# Redesigning a three-strand-facing helix pair: V43L to Y57R against a BON domain

The target is a BON domain-containing protein from Gammaproteobacteria, and the binder is a 78-residue minibinder.

Target sequence: NELQVMAPSSLLARNNDAWLTTKVKSQMIADASIPGSRIKVVTENGIVFLLGLVTQDEANRATNLVQGESGVQKIVKLFEYID

Starting binder sequence: DPITVDEIIEEFFPNASEEKRERKKKVLEGMPPGLLNNLIENVKELMEENPDYSDKYKERLGEILIDKIKEFQAALAQ

This is the structural model for those sequences.
Amino acid sequence: NELQVMAPSSLLARNNDAWLTTKVKSQMIADASIPGSRIKVVTENGIVFLLGLVTQDEANRATNLVQGESGVQKIVKLFEYID
Amino acid sequence: DPITVDEIIEEFFPNASEEKRERKKKVLEGMPPGLLNNLIENVKELMEENPDYSDKYKERLGEILIDKIKEFQAALAQ
């Protein structure tokens, strides 16, 4: 009951993060409407950071894709809108 | 080699006042170092892969990153 909140991920959390990152990246590569070269994905403890130079529509598409993946606790959007 | 907080400030906020730099530095220092480095490396890759975007986009991405880290740190402080 004295478990401290750990700042970095545990080994199990890191495995889940790597899998989640792979799934999200694969889905983005498969979707031509999402500009994969302008979006980066970073995952930590189920929190997905989306970084990108995108239009608002592209950001919405990428966010919706990530929201559909199991294991996502939270999405942090770090987009710069180019439109 | 991992980027230092001082290097991040110089790279992303070269025109910020000393007071603003110090506040941003404190925000970045509160971040788990591995996560911070991963985020910054991905921003650098993004800019390298998209050279048509100006340096002002880098500074704006830096500001967005600071704001989101503050949100993230508030959630971690539970």

Both the structures and the verdicts on binding below come from computed predictions of the interface, not from measurements.

## Round 1: V43L

This mutation is more likely to bind than the reference (the best design so far, here the starting one), by the model. Position 43 sits on the binder's helix 3, where V43 packs against the target's L51. L43 keeps that contact, and the binder's Y57 also picks up the target's I82. Leucine is larger than valine and just as greasy, so it may simply cover L51 better. L43 is carried forward.

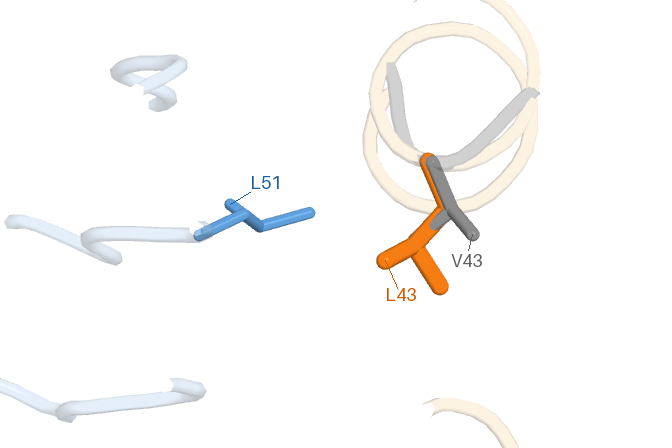
Close-up of V43L beside the target's L51, with the old side chain in gray, the new one in orange and the target in blue. Only one of the repeated predictions is pictured each time, with dashes for its possible hydrogen bonds; the text follows the consensus of the predictions, so the two can differ.

## Round 2: L35V/N38S

The pair is predicted to be damaging. Both residues are on helix 3. L35 packs against the target's E44 and F49, and V35 still reaches both. N38 rests on the target's V42, while S38 hardly meets it. Both replacements are smaller than the originals, so a thinner layer of contact is a likely reason, though the round can't say which mutation costs more. The reference keeps L35 and N38.

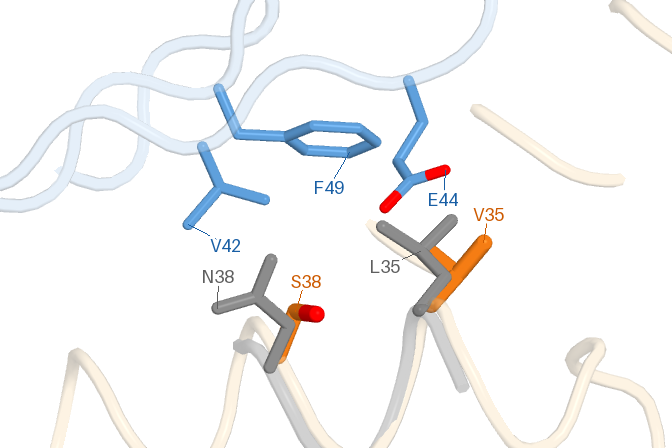
Close-up of L35V and N38S near the target's V42, E44 and F49.

## Round 3: L39A/E49A/Y57W

Together these are much less likely to bind, by the model. In the reference, L39 packs against the target's V42 and F49, E49 forms a salt bridge with the target's K40, and Y57 on helix 4 touches the target's L53, E80 and I82. The variant has no reliable predicted placement, so its new contacts can't be read. Alanine has neither leucine's bulk nor glutamate's charge, which probably hurts, but the share owed to W57 is unknown. None of the three is kept.

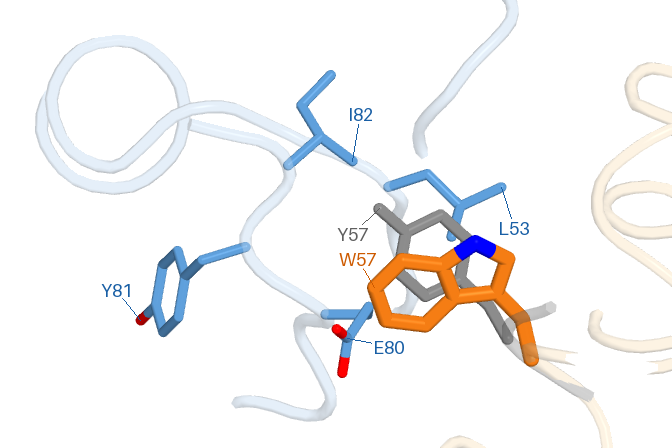
Close-up of Y57W, with the variant laid onto the earlier design's pose, near the target's L53, E80, Y81 and I82.

## Round 4: N38F/R60N/I64W

This set is predicted to be severely harmful. N38 packs on the target's V42. On helix 4, R60 pairs its positive charge with the target's E80, and I64 lies against the target's L78 and E80. Once again the model gives no trustworthy pose for the variant. Asparagine is neutral, so N60 can't replace the salt bridge to E80, which may be part of the loss; the two large aromatics could matter as much. The reference stays unchanged.

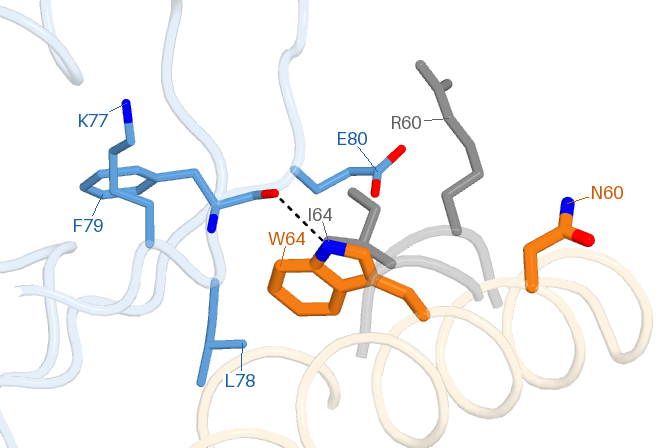
Close-up of I64W and R60N near the target's K77, L78, F79 and E80.

## Round 5: L43K/K68R

By the model, the double mutant is far less likely to bind. L43 packs on the target's L51, and K43 scarcely touches it. On helix 4, K68 packs on the target's V76 and L78; R68 keeps L78 and adds a hydrogen bond to the backbone of the target's K77. Elsewhere, N50 loses its hydrogen bond to the backbone of the target's S37. A charged lysine is a poor match for greasy L51, so K43 is the likelier culprit, but the pair isn't separated. Both mutations are dropped.

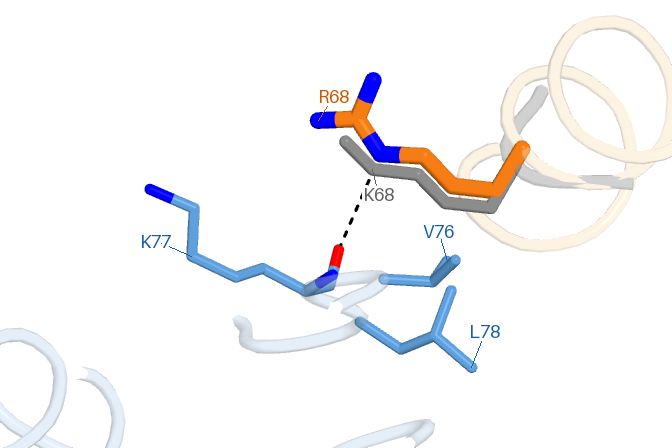
Close-up of K68R, with the old binder laid onto the new pose, near the target's V76, K77 and L78.

## Round 6: E49P/I64E

The pair is predicted to be strongly damaging. E49 holds a salt bridge to the target's K40, and I64 packs against the target's L78 and E80. The variant's pose is too uncertain to show what P49 and E64 do. On charge alone, E64 would put a negative group near the target's negative E80, and P49 can't offer K40 a charge at all. Either could contribute, and neither is carried forward.

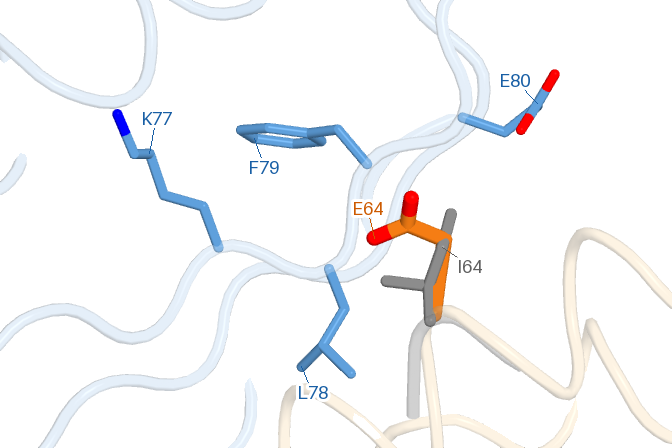
Close-up of I64E, with the variant laid onto the earlier design's pose, near the target's K77, L78, F79 and E80.

## Round 7: N42A/F72L/A75E

This trio is predicted to be advantageous. On helix 3, N42 packs on the target's K40 and V42, while A42 meets K40 and L51. On helix 4, F72 touches the target's I47, whereas L72 packs on F49 and K74. A75 barely reaches the target's K74; E75 forms a salt bridge with it. There is a price, since N38 loses V42 and E45 loses a salt bridge to K40. The new pairing of opposite charges at K74 is an appealing reason, but the three mutations arrive together and share the credit. All three join the reference.

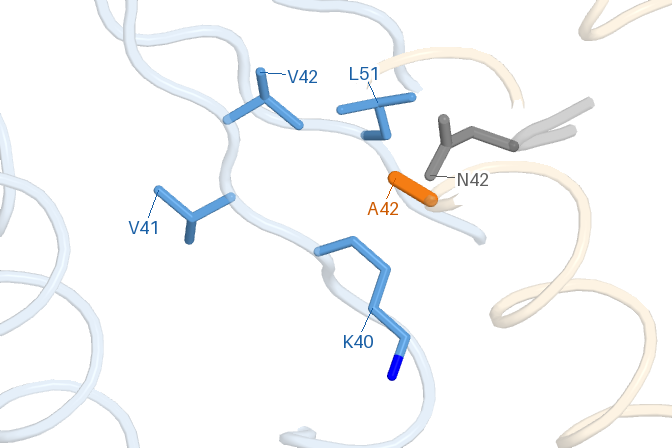
Close-up of N42A near the target's K40, V41, V42 and L51.

## Round 8: L43Q/M47F

Less likely to bind, by the model, is the verdict here. L43 packs on the target's L51, and Q43 only grazes it. M47, also on helix 3, packs on the target's L53, and F47 does the same. E45 regains its salt bridge to K40, yet L39 loses L51, and both N50 and Y57 lose L53. Glutamine's polar end suits a greasy leucine badly, which may explain part of the drop. The reference keeps L43 and M47.

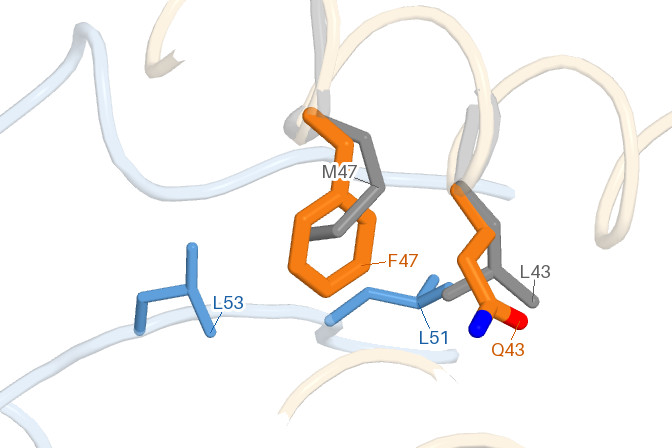
Close-up of M47F and L43Q near the target's L51 and L53.

## Round 9: L46V/L65M

These two are predicted to be tolerated, with no real change either way. L46 on helix 3 packs on the target's R38, K40, G52 and L53; V46 holds G52 and L53, swaps in L51 and gives up the other two. On helix 4, L65 packs on the target's L78, which M65 hardly touches. N50's hydrogen bond to the backbone of S37 goes as well. All four residues are hydrophobic, so the general character of the surface survives, perhaps enough to absorb the lost contacts. With no gain, neither mutation is adopted.

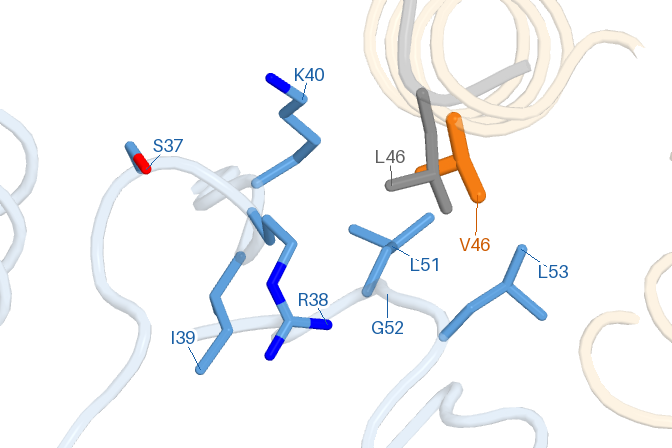
Close-up of L46V near the target's S37, R38, I39, K40, L51, G52 and L53.

## Round 10: A42E

On its own, this mutation is predicted to be harmless, level with the reference. A42 packs on the target's K40 and L51, and E42 packs on K40 and V42. E45 also recovers its salt bridge to K40. A negative side chain should be at ease beside a lysine, which fits the lack of harm, but the contacts don't explain why the extra salt bridge brings no benefit. A42 stays.

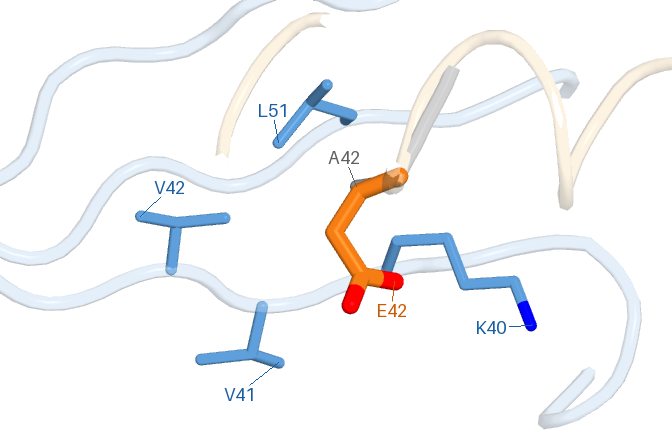
Close-up of A42E near the target's K40, V41, V42 and L51.

## Round 11: N38L/N50D

Predicted to be very harmful, this pair has a mixed contact record. N38 only brushes the target's V42, and L38 packs on it properly. N50, near the end of helix 3, hydrogen-bonds to the backbone of the target's S37 and packs on L53; D50 has no steady contact with the target. L46 also loses R38 and L53. Losing both of N50's contacts is a plausible cause, although the S37 hydrogen bond also vanishes in round 9 without a penalty. Neither mutation is kept.

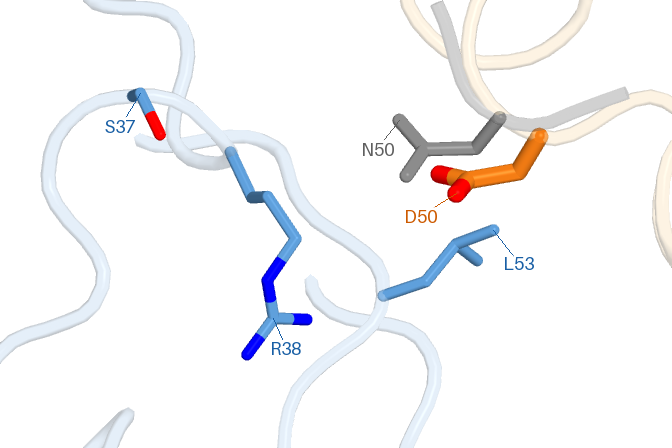
Close-up of N50D near the target's S37, R38 and L53.

## Round 12: L39F/A42N/L43V

The trio is far less likely to bind, by the model. L39 packs on the target's V42, F49 and L51; F39 trades V42 for L78. N42 returns to K40 and V42, as in the starting design, and V43 scarcely touches L51. On helix 4, I64 loses E80 and L65 loses L78. Phenylalanine is bulkier than leucine, so F39 may be crowding its neighbors, but the round doesn't isolate it. The reference is unchanged.

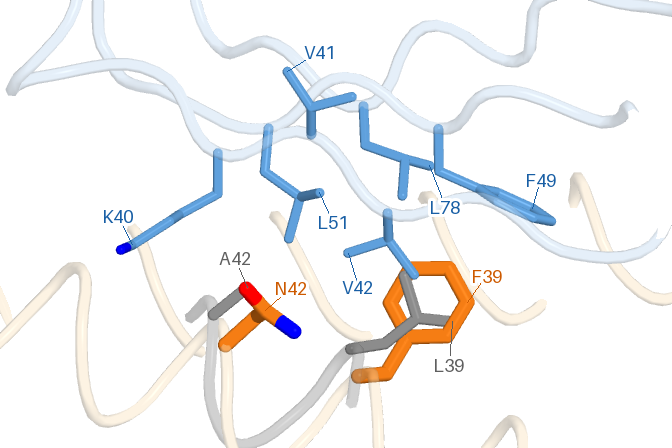
Close-up of L39F and A42N near the target's K40, V41, V42, F49, L51 and L78.

## Round 13: L35F/L39F/Y57R

Together these are predicted to be heavily damaging. That is surprising from the contacts alone: F35 still packs on the target's E44 and F49, F39 keeps V42, F49 and L51 and adds L78, and R57 gives up L53 and I82 but gains a salt bridge with E80. The contact list doesn't explain the loss. The added bulk of two phenylalanines is one possibility. All three mutations are left out.

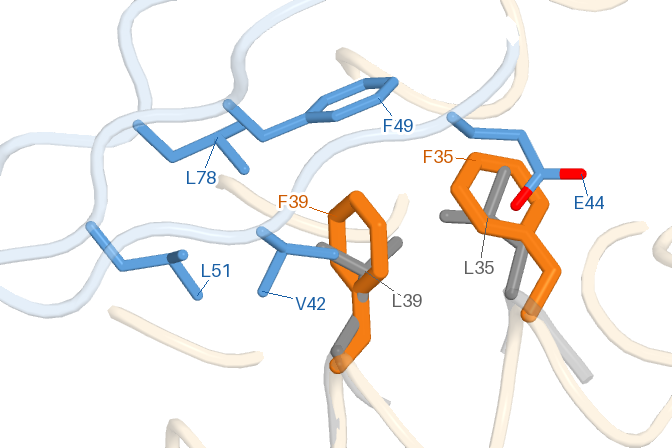
Close-up of L39F and L35F near the target's V42, E44, F49, L51 and L78.

## Round 14: A42F/E75Y/A77L

This combination is predicted to be severely damaging. A42 packs on the target's K40 and L51, E75 has its salt bridge with K74, and A77, near the end of helix 4, has no steady contact with the target. The variant's placement can't be trusted, so nothing firm can be said about its new contacts. Tyrosine carries no negative charge for K74, which may contribute, as may the much larger side chain at 42. The reference keeps all three original residues.

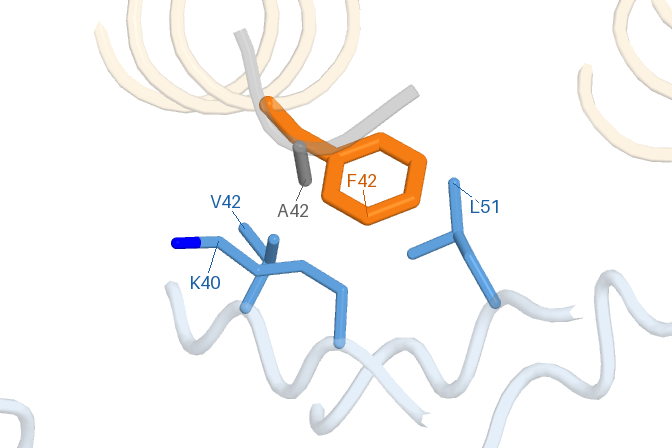
Close-up of A42F near the target's K40, V42 and L51.

## Round 15: P51G/Y57R

The pair is more likely to bind than the reference, by the model. P51 sits in the loop after helix 3 and has no steady target contact, before or after the change. Y57 packs on the target's L53, E80 and I82; R57 gives up the two greasy residues but adds a salt bridge to E80. N38 regains V42 and E45 regains K40, while N50 loses its hydrogen bond to S37. Arginine's positive charge suits E80, a likely but unisolated reason, since G51 comes along too. Both are carried forward.

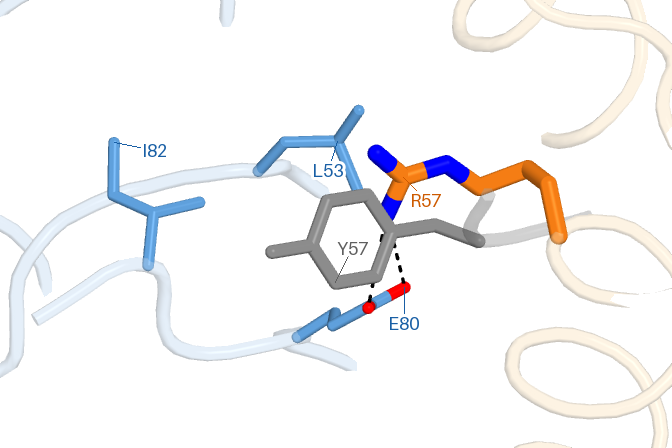
Close-up of Y57R near the target's L53, E80 and I82.

## Round 16: L43V

Alone, this mutation is predicted to be tolerated, about level with the reference. L43 packs on the target's L51, while V43 barely meets it, and L39 loses L51 too. R57 gains a contact with L53, which may offset some of that. The same swap in the other direction helps in round 1, so leucine's advantage seems to depend on the surrounding design. L43 stays.

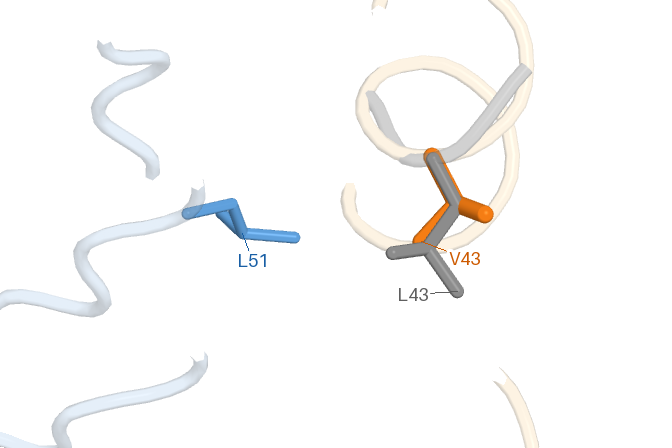
Close-up of L43V near the target's L51.

## The best design overall

The best design is the one from round 15, carrying N42A, V43L, P51G, Y57R, F72L and A75E. It is predicted to be far more likely to bind than the starting design.

Final binder sequence: DPITVDEIIEEFFPNASEEKRERKKKVLEGMPPGLLNNLIEALKELMEENGDYSDKRKERLGEILIDKIKELQAELAQ

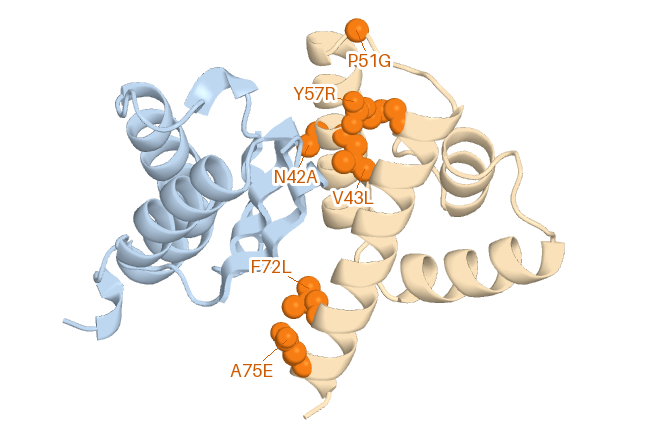
The whole final complex, with the target in pale blue, the binder in pale orange and the side chains that differ from the start as orange spheres.

## What this target wants from a binder

The predictions favor a greasy stripe flanked by well-placed charges. On helix 3, L35, L39, L43 and L46 cover the target's V42, F49, L51 and G52. Position 39 looks best as leucine: alanine and phenylalanine both appear only in failing sets. Position 43 wants a hydrophobic residue; leucine and valine both work, while lysine and glutamine sit in losing pairs. Position 46 seems more forgiving, since valine is tolerated alongside L65M. Position 42 accepts alanine or glutamate, but the set with phenylalanine there fails badly.

On helix 4, I64 and L65 cover the target's L78, and L72 reaches F49. Tryptophan and glutamate at 64 both come with heavy losses, always in company.

For charge, the predictions favor negative residues near the target's K40 and K74 (E49 and E75) and positive ones near E80 (R57 and R60). R57 isn't enough by itself, because it also appears in a failing set with two phenylalanines. Nor does regaining the E45 salt bridge to K40 guarantee a gain, as it turns up in losing rounds too.

What to avoid, then, is charge or polarity against L51, extra aromatic bulk along helix 3, and the loss of charges that already have partners. Most of these warnings rest on combined mutations, so testing them singly would be the natural way to firm them up.